The target is a ricin-type beta-trefoil lectin domain protein from Nonomuraea.

Target sequence: MSRRAKIAKVALTATVLAALTPTAPALADSGYVIKNVSTLMCLTIGGDSSTRRMGNIARTWECQPGLQGYLWNRTARSQLASADFHGKLCIDAPKGPLVLVRRCGSDLKHQRLTFSTIKTNYGDWFLIKWTGLSPATCLNSNDKGQVFGSRCDPGSTNQNWTLGPRVRVGK

Starting nanobody, numbered sequentially along the chain: EVQLVESGGGLVQAGGSLRLSCVASGINANLIVAAWYRQPPGNERDWVATIGIDRIRYADSVKGRFTVSRDNAKNTLYLQMNSLEPEDTATYYCWDFFRSIWGQGTLVTVSS

In silico complex, binder last:
Amino acid sequence: MSRRAKIAKVALTATVLAALTPTAPALADSGYVIKNVSTLMCLTIGGDSSTRRMGNIARTWECQPGLQGYLWNRTARSQLASADFHGKLCIDAPKGPLVLVRRCGSDLKHQRLTFSTIKTNYGDWFLIKWTGLSPATCLNSNDKGQVFGSRCDPGSTNQNWTLGPRVRVGK
Amino acid sequence: EVQLVESGGGLVQAGGSLRLSCVASGINANLIVAAWYRQPPGNERDWVATIGIDRIRYADSVKGRFTVSRDNAKNTLYLQMNSLEPEDTATYYCWDFFRSIWGQGTLVTVSS
């Protein structure tokens, strides 16, 4: 009789501990699109999003936030990380104008970005700049969907970006 | 708050035409840069066309058949759809680029 009472008490304790654990944070499964003001396309990860293959080149393409690779978040280290890949892949500029999507690492020089606000009649636009690159290098894109770093020019709408609202991954 | 309302959908025979409208309403409801998307039954939402300040882009599947236009005085976006095919059957949505908001959609059914 006492051995069954001990088993029942242990099972109750385990159930209570499981009930006290909070669910995963909602922000970890959501992000926003980053829209190029000149080309009217969205920042995405290269490769076929329907197969969820991880590309290594950043691109812009038609804004399709329901497809994988279009949603982004800022990390605590000011990296720009893909929400669709659980924050593990970051915008990276390891060499000159080439912009990749690579594992978020400790190399903040090539992955740390600031968003400088440009006030407009169409809402807030941003210049997106690497904090650790010299000369000053900003995120740029063209009508071919290429994403690259270039000398910062806030007056160039190819370097002006705007954000959509947060949406859940897969939505 | 700005709301988008699509209209003009319906049933049409293959080879026929329809004109869709999207009206923006609300405070400062300017449709400056906007797009049409469509969602075939049971499928993902696909891009159709975008109209910006000085450019227009079309998906390859609709080039030459569809024409997007905008009337800024009426805050209205249009999609003229000609030479319709059964594969064009979808709910058509308008999308405001800067606000990132969607309309409710209008159903287009193209019968063979």
């Amino acid at each position: 009789m006492s051995r069954r009472a001990k088993i029942a008490k242990v099972a109750l304790t385990a159930t209570v501990l499981a009930a006290l654990t909070p669910t995963a944070p909602a922000l970890a499964d959501s992000g926003y699109v980053i829209k190029n003001v000149s080309t009217l396309m969205c920042l995405t990860i290269g490769g076929d999003s329907s197969t969820r293959r991880m590309g290594n080149i950043a691109r812009t393409w038609e804004c399709q936030p329901g497809l994988q690779g279009y949603l982004w978040n800022r990390t605590a280290r000011s990296q720009l990380a893909s929400a669709d890949f659980h924050g593990k892949l970051c915008i990276d500029a390891p060499k000159g104008p080439l912009v990749l999507v690579r594992r978020c690492g400790s190399d903040l020089k090539h992955q740390r970005l600031t968003f400088s606000t440009i006030k407009t009649n169409y809402g807030d636009w941003f210049l997106i700049k690497w904090t650790g690159l010299s000369p000053a290098t900003c995120l740029n894109s063209n009508d071919k969907g290429q994403v690259f770093g270039s000398r910062c020019d806030p007056g160039s709408t190819n370097q002006n970006w705007t954000l959509g609202p947060r949406v859940r991954v897969g939505k | 708050e700005v709301q988008l309302v699509e209209s003009g959908g319906g049933l049409v025979q293959a080879g026929g035409s329809l004109r869709l409208s999207c009206v923006a309403s609300g405070i400062n409801a300017n449709l400056i840069v906007a797009a049409w998307y469509r969602q075939p039954p049971g499928n993902e939402r696909d891009w159709v066309a975008t109209i910006g300040i000085d450019r227009i882009r079309y998906a390859d599947s609709v080039k030459g058949r569809f024409t997007v236009s905008r009337d800024n005085a009426k805050n209205t976006l249009y999609l003229q759809m000609n030479s319709l095919e059964p594969e064009d059957t979808a709910t058509y949505y308008c999308w405001d680029f800067f606000r990132s908001i969607w309309g409710q959609g209008t159903l287009v059914t193209v019968s063979s």

All structures and effects described here are model predictions, plausible but not tested by experiment.

## Mutant 1: Val33Ile + Phe97His

In the starting nanobody, our first reference, Val33 in CDR1 rests on the target's Leu40. Phe97 in CDR3 lies against the target's Leu40 and Lys35, and its backbone hydrogen-bonds to Lys35. What happens with a longer side chain at 33 and a more polar ring at 97?

Prediction: The mutant scores far below the reference and has no reliable binding pose. Either change could be responsible.

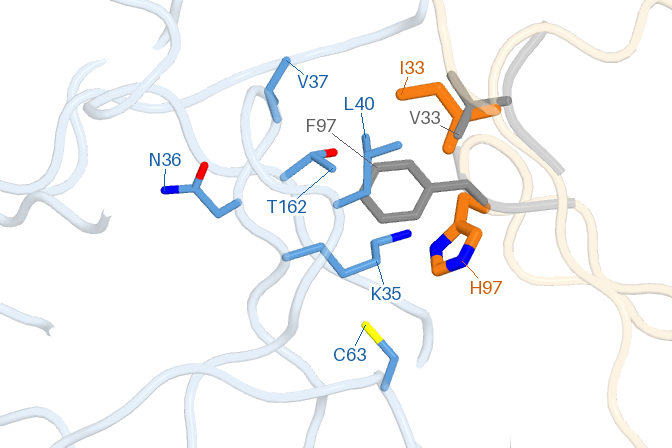
Val33Ile + Phe97His laid onto the earlier design's pose, with old side chains gray, new ones orange, and target residues including Lys35 and Leu40 blue. Only one of the repeated predictions is pictured each time, with dashes for its possible hydrogen bonds; the text goes by what most predictions agree on, which may be fewer bonds.

## Mutant 2: Val33Ile

What does Val33Ile do alone, adding one carbon beside the target's Leu40?

Prediction: Predicted binding is much weaker, again without a trustworthy pose. There is probably little room for extra bulk here.

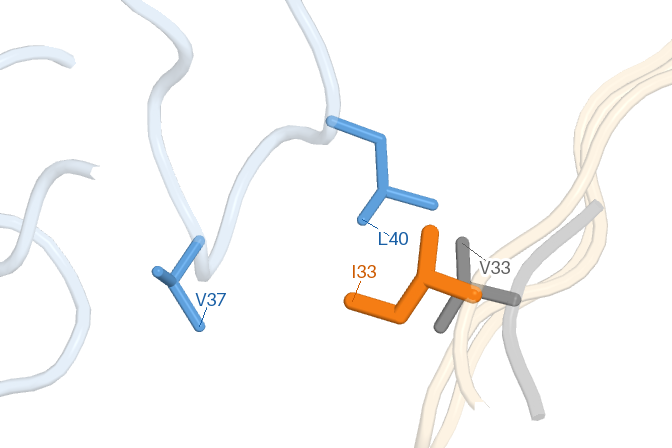
Val33Ile beside the target's Val37 and Leu40.

## Mutant 3: Phe97Ile

Can isoleucine, also hydrophobic, stand in for the nanobody's Phe97 against the target's Lys35 and Leu40?

Prediction: The effect is strongly negative, and the model cannot place the nanobody with confidence. A branched side chain may be a poor substitute for a flat ring.

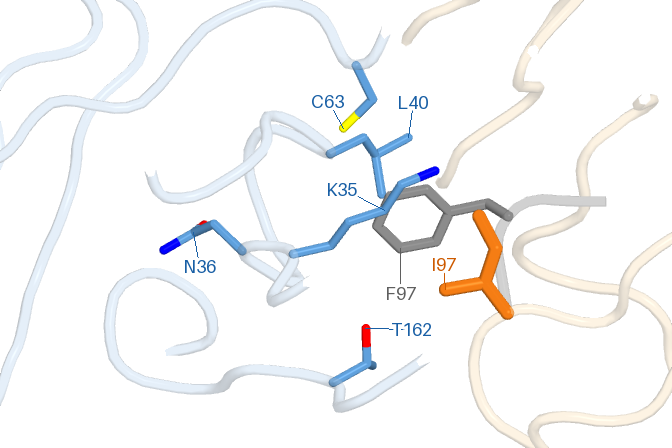
Phe97Ile among the target's Lys35, Asn36 and Leu40.

## Mutant 4: Ile32Leu + Ser100Asp

Ile32 in CDR1 touches the target's Tyr122. Ser100 in CDR3 hydrogen-bonds to the target's Lys35 and rests on Pro165. How do a reshaped side chain at 32 and a negative charge at 100 fare?

Prediction: The modelled interaction gets stronger, and this mutant becomes the reference. Leu32 still meets Tyr122, while Asp100 stays on Pro165 and forms a salt bridge with Lys35. The charge pairing could help, but the credit cannot be divided between the changes.

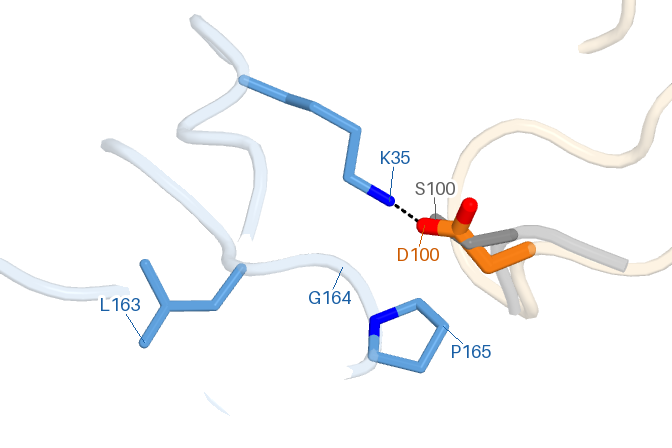
Ser100Asp near the target's Lys35 and Pro165.

## Mutant 5: Ile51Leu + Asp100Ile

Ile51 in CDR2 only grazes the target's Leu40, while Asp100 pairs with the target's Lys35 and touches Pro165. What follows from swapping isomers at 51 and making 100 hydrophobic?

Prediction: This pair scores far below the reference, with no dependable pose. Leaving Lys35 without its polar partner is a plausible cause, though Ile51Leu may contribute.

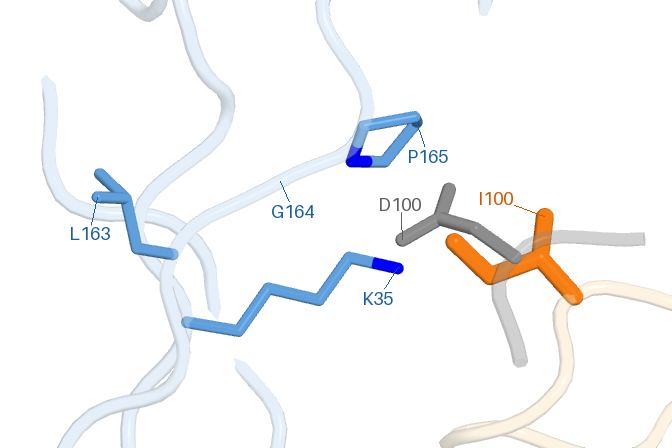
Asp100Ile near the target's Lys35 and Pro165.

## Mutant 6: Val33Gly

The nanobody's Val33 sits against the target's Leu40. What if its side chain is removed altogether?

Prediction: The effect is positive, and Gly33 joins the reference. It hardly reaches Leu40, and the nanobody's Arg55 loses touch with that residue. In the framework, however, Tyr37 now meets the target's Pro65, and the backbones of Arg45 and Trp47 hydrogen-bond to the target's Gln64. Given the result with isoleucine, less bulk probably lets the nanobody settle into a better fit.

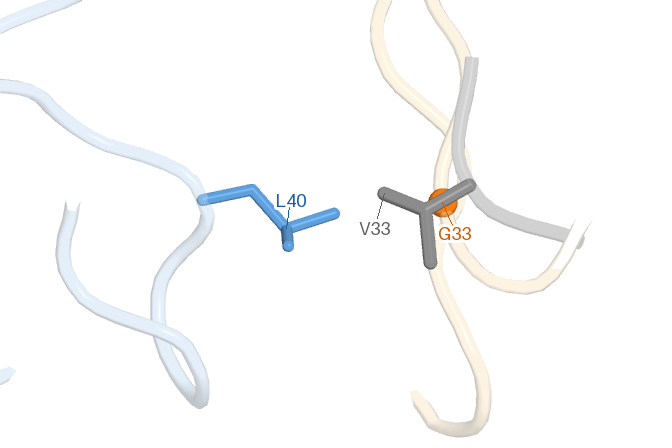
Val33Gly beside the target's Leu40.

## Mutant 7: Phe98Trp

Phe98 in CDR3 nestles among the target's Val37, Leu40, Tyr122 and Trp125. How does a larger ring suit this hydrophobic patch?

Prediction: The modelled interaction gets much weaker. Trp98 keeps the other partners but loses Leu40. The framework gives up its contact with the target's Pro65 and its backbone bonds to Gln64, though Trp47 now leans on Gln64. The larger ring may shift the whole nanobody.

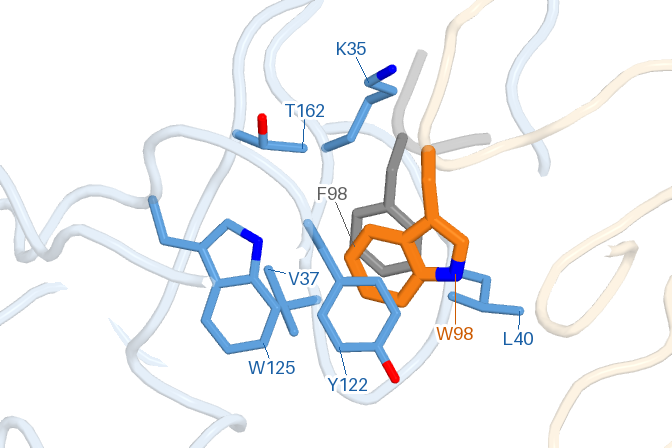
Phe98Trp among the target's Val37, Leu40, Tyr122 and Trp125.

## Mutant 8: Leu32Phe + Arg57Trp

The nanobody's Leu32 touches the target's Tyr122. Arg57 in CDR2 hydrogen-bonds to the backbone of the target's Thr39 and Leu40, lies against Met41 and forms a salt bridge with Glu62. What do aromatic rings do at these positions?

Prediction: Predicted binding is far weaker, and the pose becomes uncertain. Tryptophan cannot reproduce arginine's charge or its spread of hydrogen bonds, which makes Arg57Trp the likelier cause, although this mutant cannot separate the two.

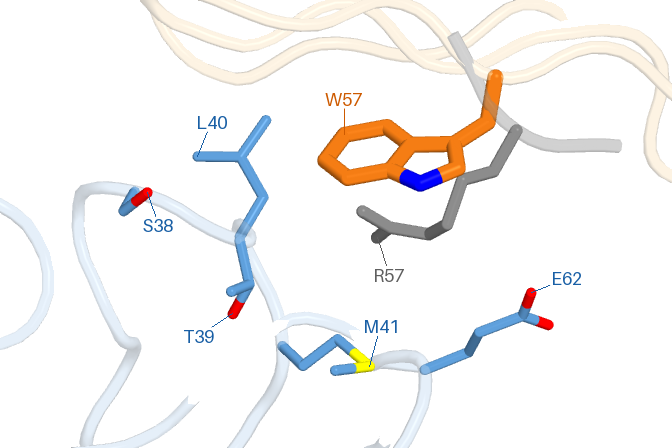
Arg57Trp near the target's Thr39, Leu40, Met41 and Glu62.

## Mutant 9: Arg55Tyr

Arg55 in CDR2 lies along the target's Ser38 and Thr39, hydrogen-bonding to the Ser38 backbone and forming a salt bridge with Asp143. Can tyrosine do this job?

Prediction: The mutant lands far below the reference in score. Tyr55 still covers Ser38 and Thr39, but the hydrogen bond and salt bridge disappear, as do the framework's links to the target's Gln64 and Pro65. Surface contact alone seems insufficient here.

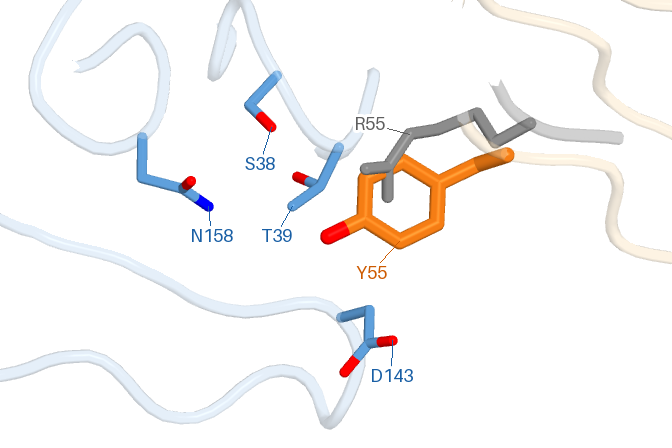
Arg55Tyr near the target's Ser38, Thr39 and Asp143.

## Mutant 10: Asp54Asn

Asp54 in CDR2 makes no lasting contact with the target. Does neutralizing it matter?

Prediction: The mutant scores above the reference and replaces it. Asn54 has no stable target partner either, so the contacts do not explain the gain. Removing a negative charge next to the nanobody's Arg55 might help indirectly.

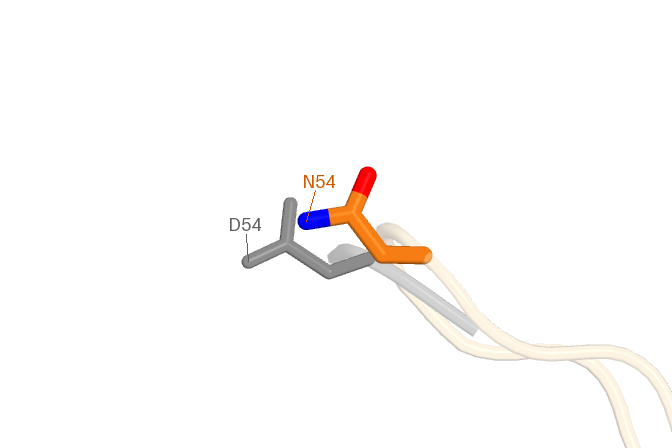
Asp54Asn, with no target residue close enough to be drawn.

## Mutant 11: Phe97Ile

The nanobody's Phe97 now touches the target's Asn36 as well as Lys35 and Leu40, and keeps its backbone bond to Lys35. How does isoleucine fare in this altered setting?

Prediction: Once more the effect is strongly negative, with no convincing pose. The preference for the ring appears to hold in both backgrounds.

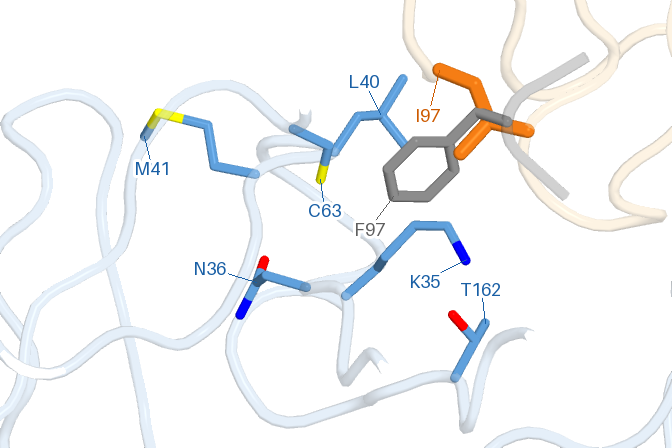
Phe97Ile among the target's Lys35, Asn36, Leu40 and Met41.

## Mutant 12: Leu32Phe

The nanobody's Leu32 rests on the target's Tyr122. What does phenylalanine do here when Arg57 is left in place?

Prediction: Predicted binding is essentially unchanged, so the reference keeps Leu32. Phe32 also meets Tyr122, suggesting that this spot accepts different hydrophobic shapes. That points more firmly to Arg57Trp as the problem in mutant 8.

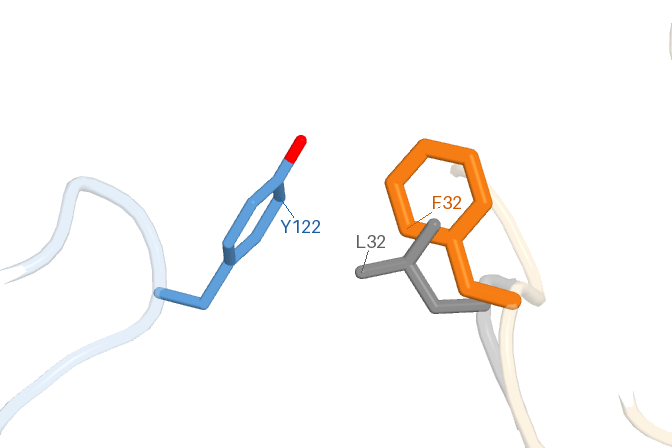
Leu32Phe beside the target's Tyr122.

## Mutant 13: Phe98Leu

Would a smaller hydrophobic residue suit the patch of target Val37, Leu40, Tyr122 and Trp125 that holds the nanobody's Phe98?

Prediction: The modelled interaction gets weaker, though less drastically than with tryptophan. Leu98 reaches Val37 and Tyr122 but misses Leu40 and Trp125. The nanobody's Phe97 trades the target's Asn36 for Met41 and Cys63, and framework Trp102 leaves the target's Pro65. Leucine seems too small for the patch, and tryptophan too large.

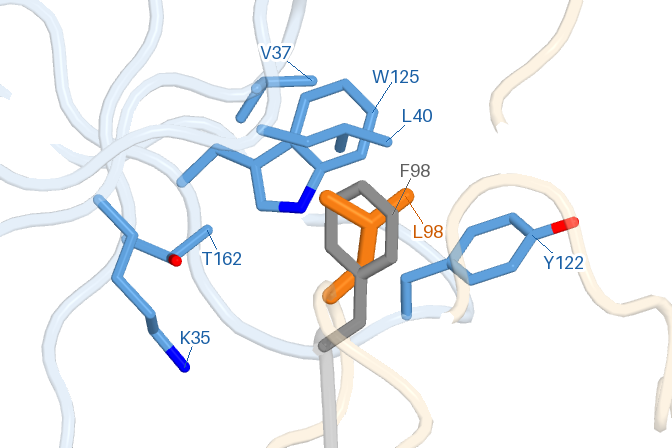
Phe98Leu among the target's Val37, Leu40, Tyr122 and Trp125.

## Mutant 14: Arg55Ser

The nanobody's Arg55 now hydrogen-bonds to the target's Ser38 through both backbone and side chain, touches Thr39 and pairs with Asp143. What about a small polar residue instead?

Prediction: Predicted binding is much weaker. Ser55 holds no persistent target contact, and framework Tyr37 and Trp102 both lose the target's Pro65. Taken with the tyrosine result, this suggests that the site needs arginine's reach and positive charge.

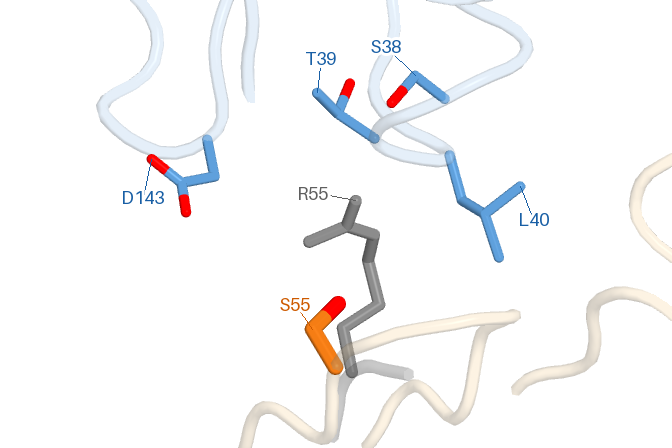
Arg55Ser near the target's Ser38, Thr39 and Asp143.

## Mutant 15: Phe97Val

How does compact valine do in place of the nanobody's Phe97, which spans the target's Lys35, Asn36 and Leu40 and bonds to Lys35 through its backbone?

Prediction: It scores far below the reference. Val97 still touches Lys35 and Leu40 but loses Asn36 and the backbone bond. Although the nanobody's Asn30 gains contact with the target's Tyr122, Asp100 loses its salt bridge, Arg57 its bond to the Leu40 backbone, and Tyr37 its contact with Pro65. The phenyl ring probably helps position the surrounding interface.

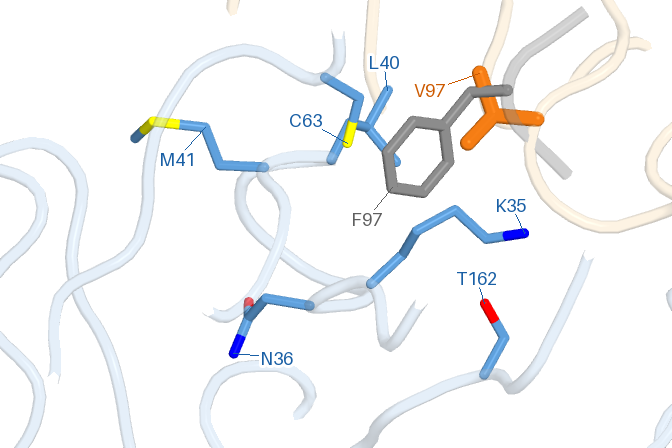
Phe97Val among the target's Lys35, Asn36 and Leu40.

## Mutant 16: Asn30Ser

Asn30 in CDR1 just brushes the target's Tyr122. What does a shorter polar side chain do?

Prediction: The effect is about neutral, and the reference stands. Ser30 skims Tyr122 just as lightly, so this position probably contributes little.

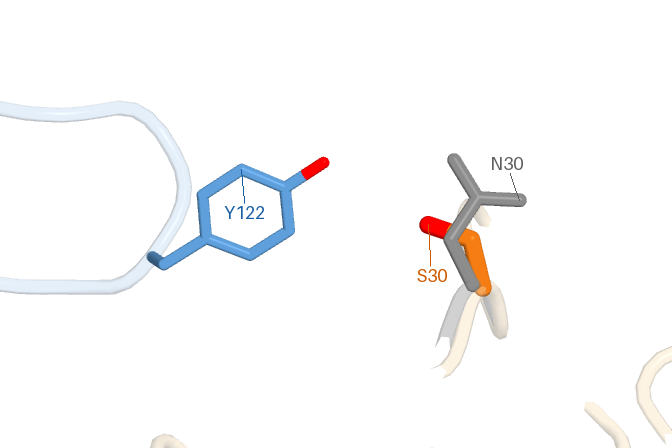
Asn30Ser near the target's Tyr122.

## Mutant 17: Asp100Asn

The nanobody's Asp100 forms a salt bridge with the target's Lys35 and rests on Pro165. What happens when it keeps its shape but loses its charge?

Prediction: The score is about level with the reference, which retains Asp100. Asn100 hydrogen-bonds to the target's Lys35 and Leu163 backbone and touches Gly164 and Pro165, while the nanobody's Phe97 loses Asn36. Hydrogen bonds can apparently replace the salt bridge, so the charge is not essential.

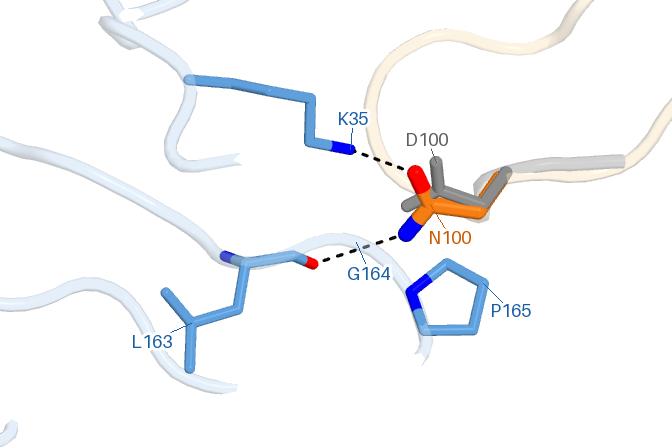
Asp100Asn near the target's Lys35, Leu163, Gly164 and Pro165.

## What this target wants

The best design is mutant 10, which carries Ile32Leu + Val33Gly + Asp54Asn + Ser100Asp. It scores far above the starting nanobody, and its interface is predicted with confidence.

Final sequence: EVQLVESGGGLVQAGGSLRLSCVASGINANLLGAAWYRQPPGNERDWVATIGINRIRYADSVKGRFTVSRDNAKNTLYLQMNSLEPEDTATYYCWDFFRDIWGQGTLVTVSS

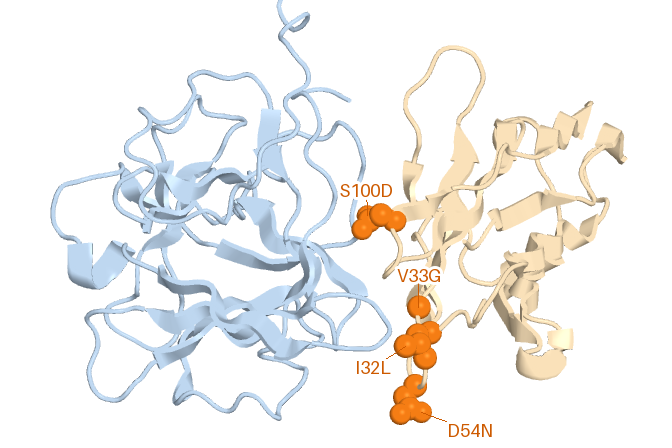
The final complex, with the target pale blue, the nanobody pale orange, and side chains that differ from the start as orange spheres.

The predictions favor phenylalanine at both nanobody positions 97 and 98, the first against the target's Lys35, Asn36 and Leu40, the second among Val37, Leu40, Tyr122 and Trp125. They favor arginine at 55, reaching the target's Ser38 and Asp143, and probably at 57, linking the Thr39 and Leu40 backbone with Glu62. Position 100 does well with aspartate or asparagine facing the target's Lys35.

Glycine is preferred at nanobody position 33, where it seems to let the framework engage the target's Gln64 and Pro65. Asparagine beats aspartate at 54, for reasons the contacts leave open. Position 32 accepts leucine or phenylalanine against the target's Tyr122, and position 30 accepts asparagine or serine.

The predictions argue against added bulk at 33, branched aliphatic residues at 97, a larger or smaller side chain at 98 and giving up arginine at 55. Tryptophan at 57 and isoleucine at 100 also look unfavorable, though each appears only alongside another change.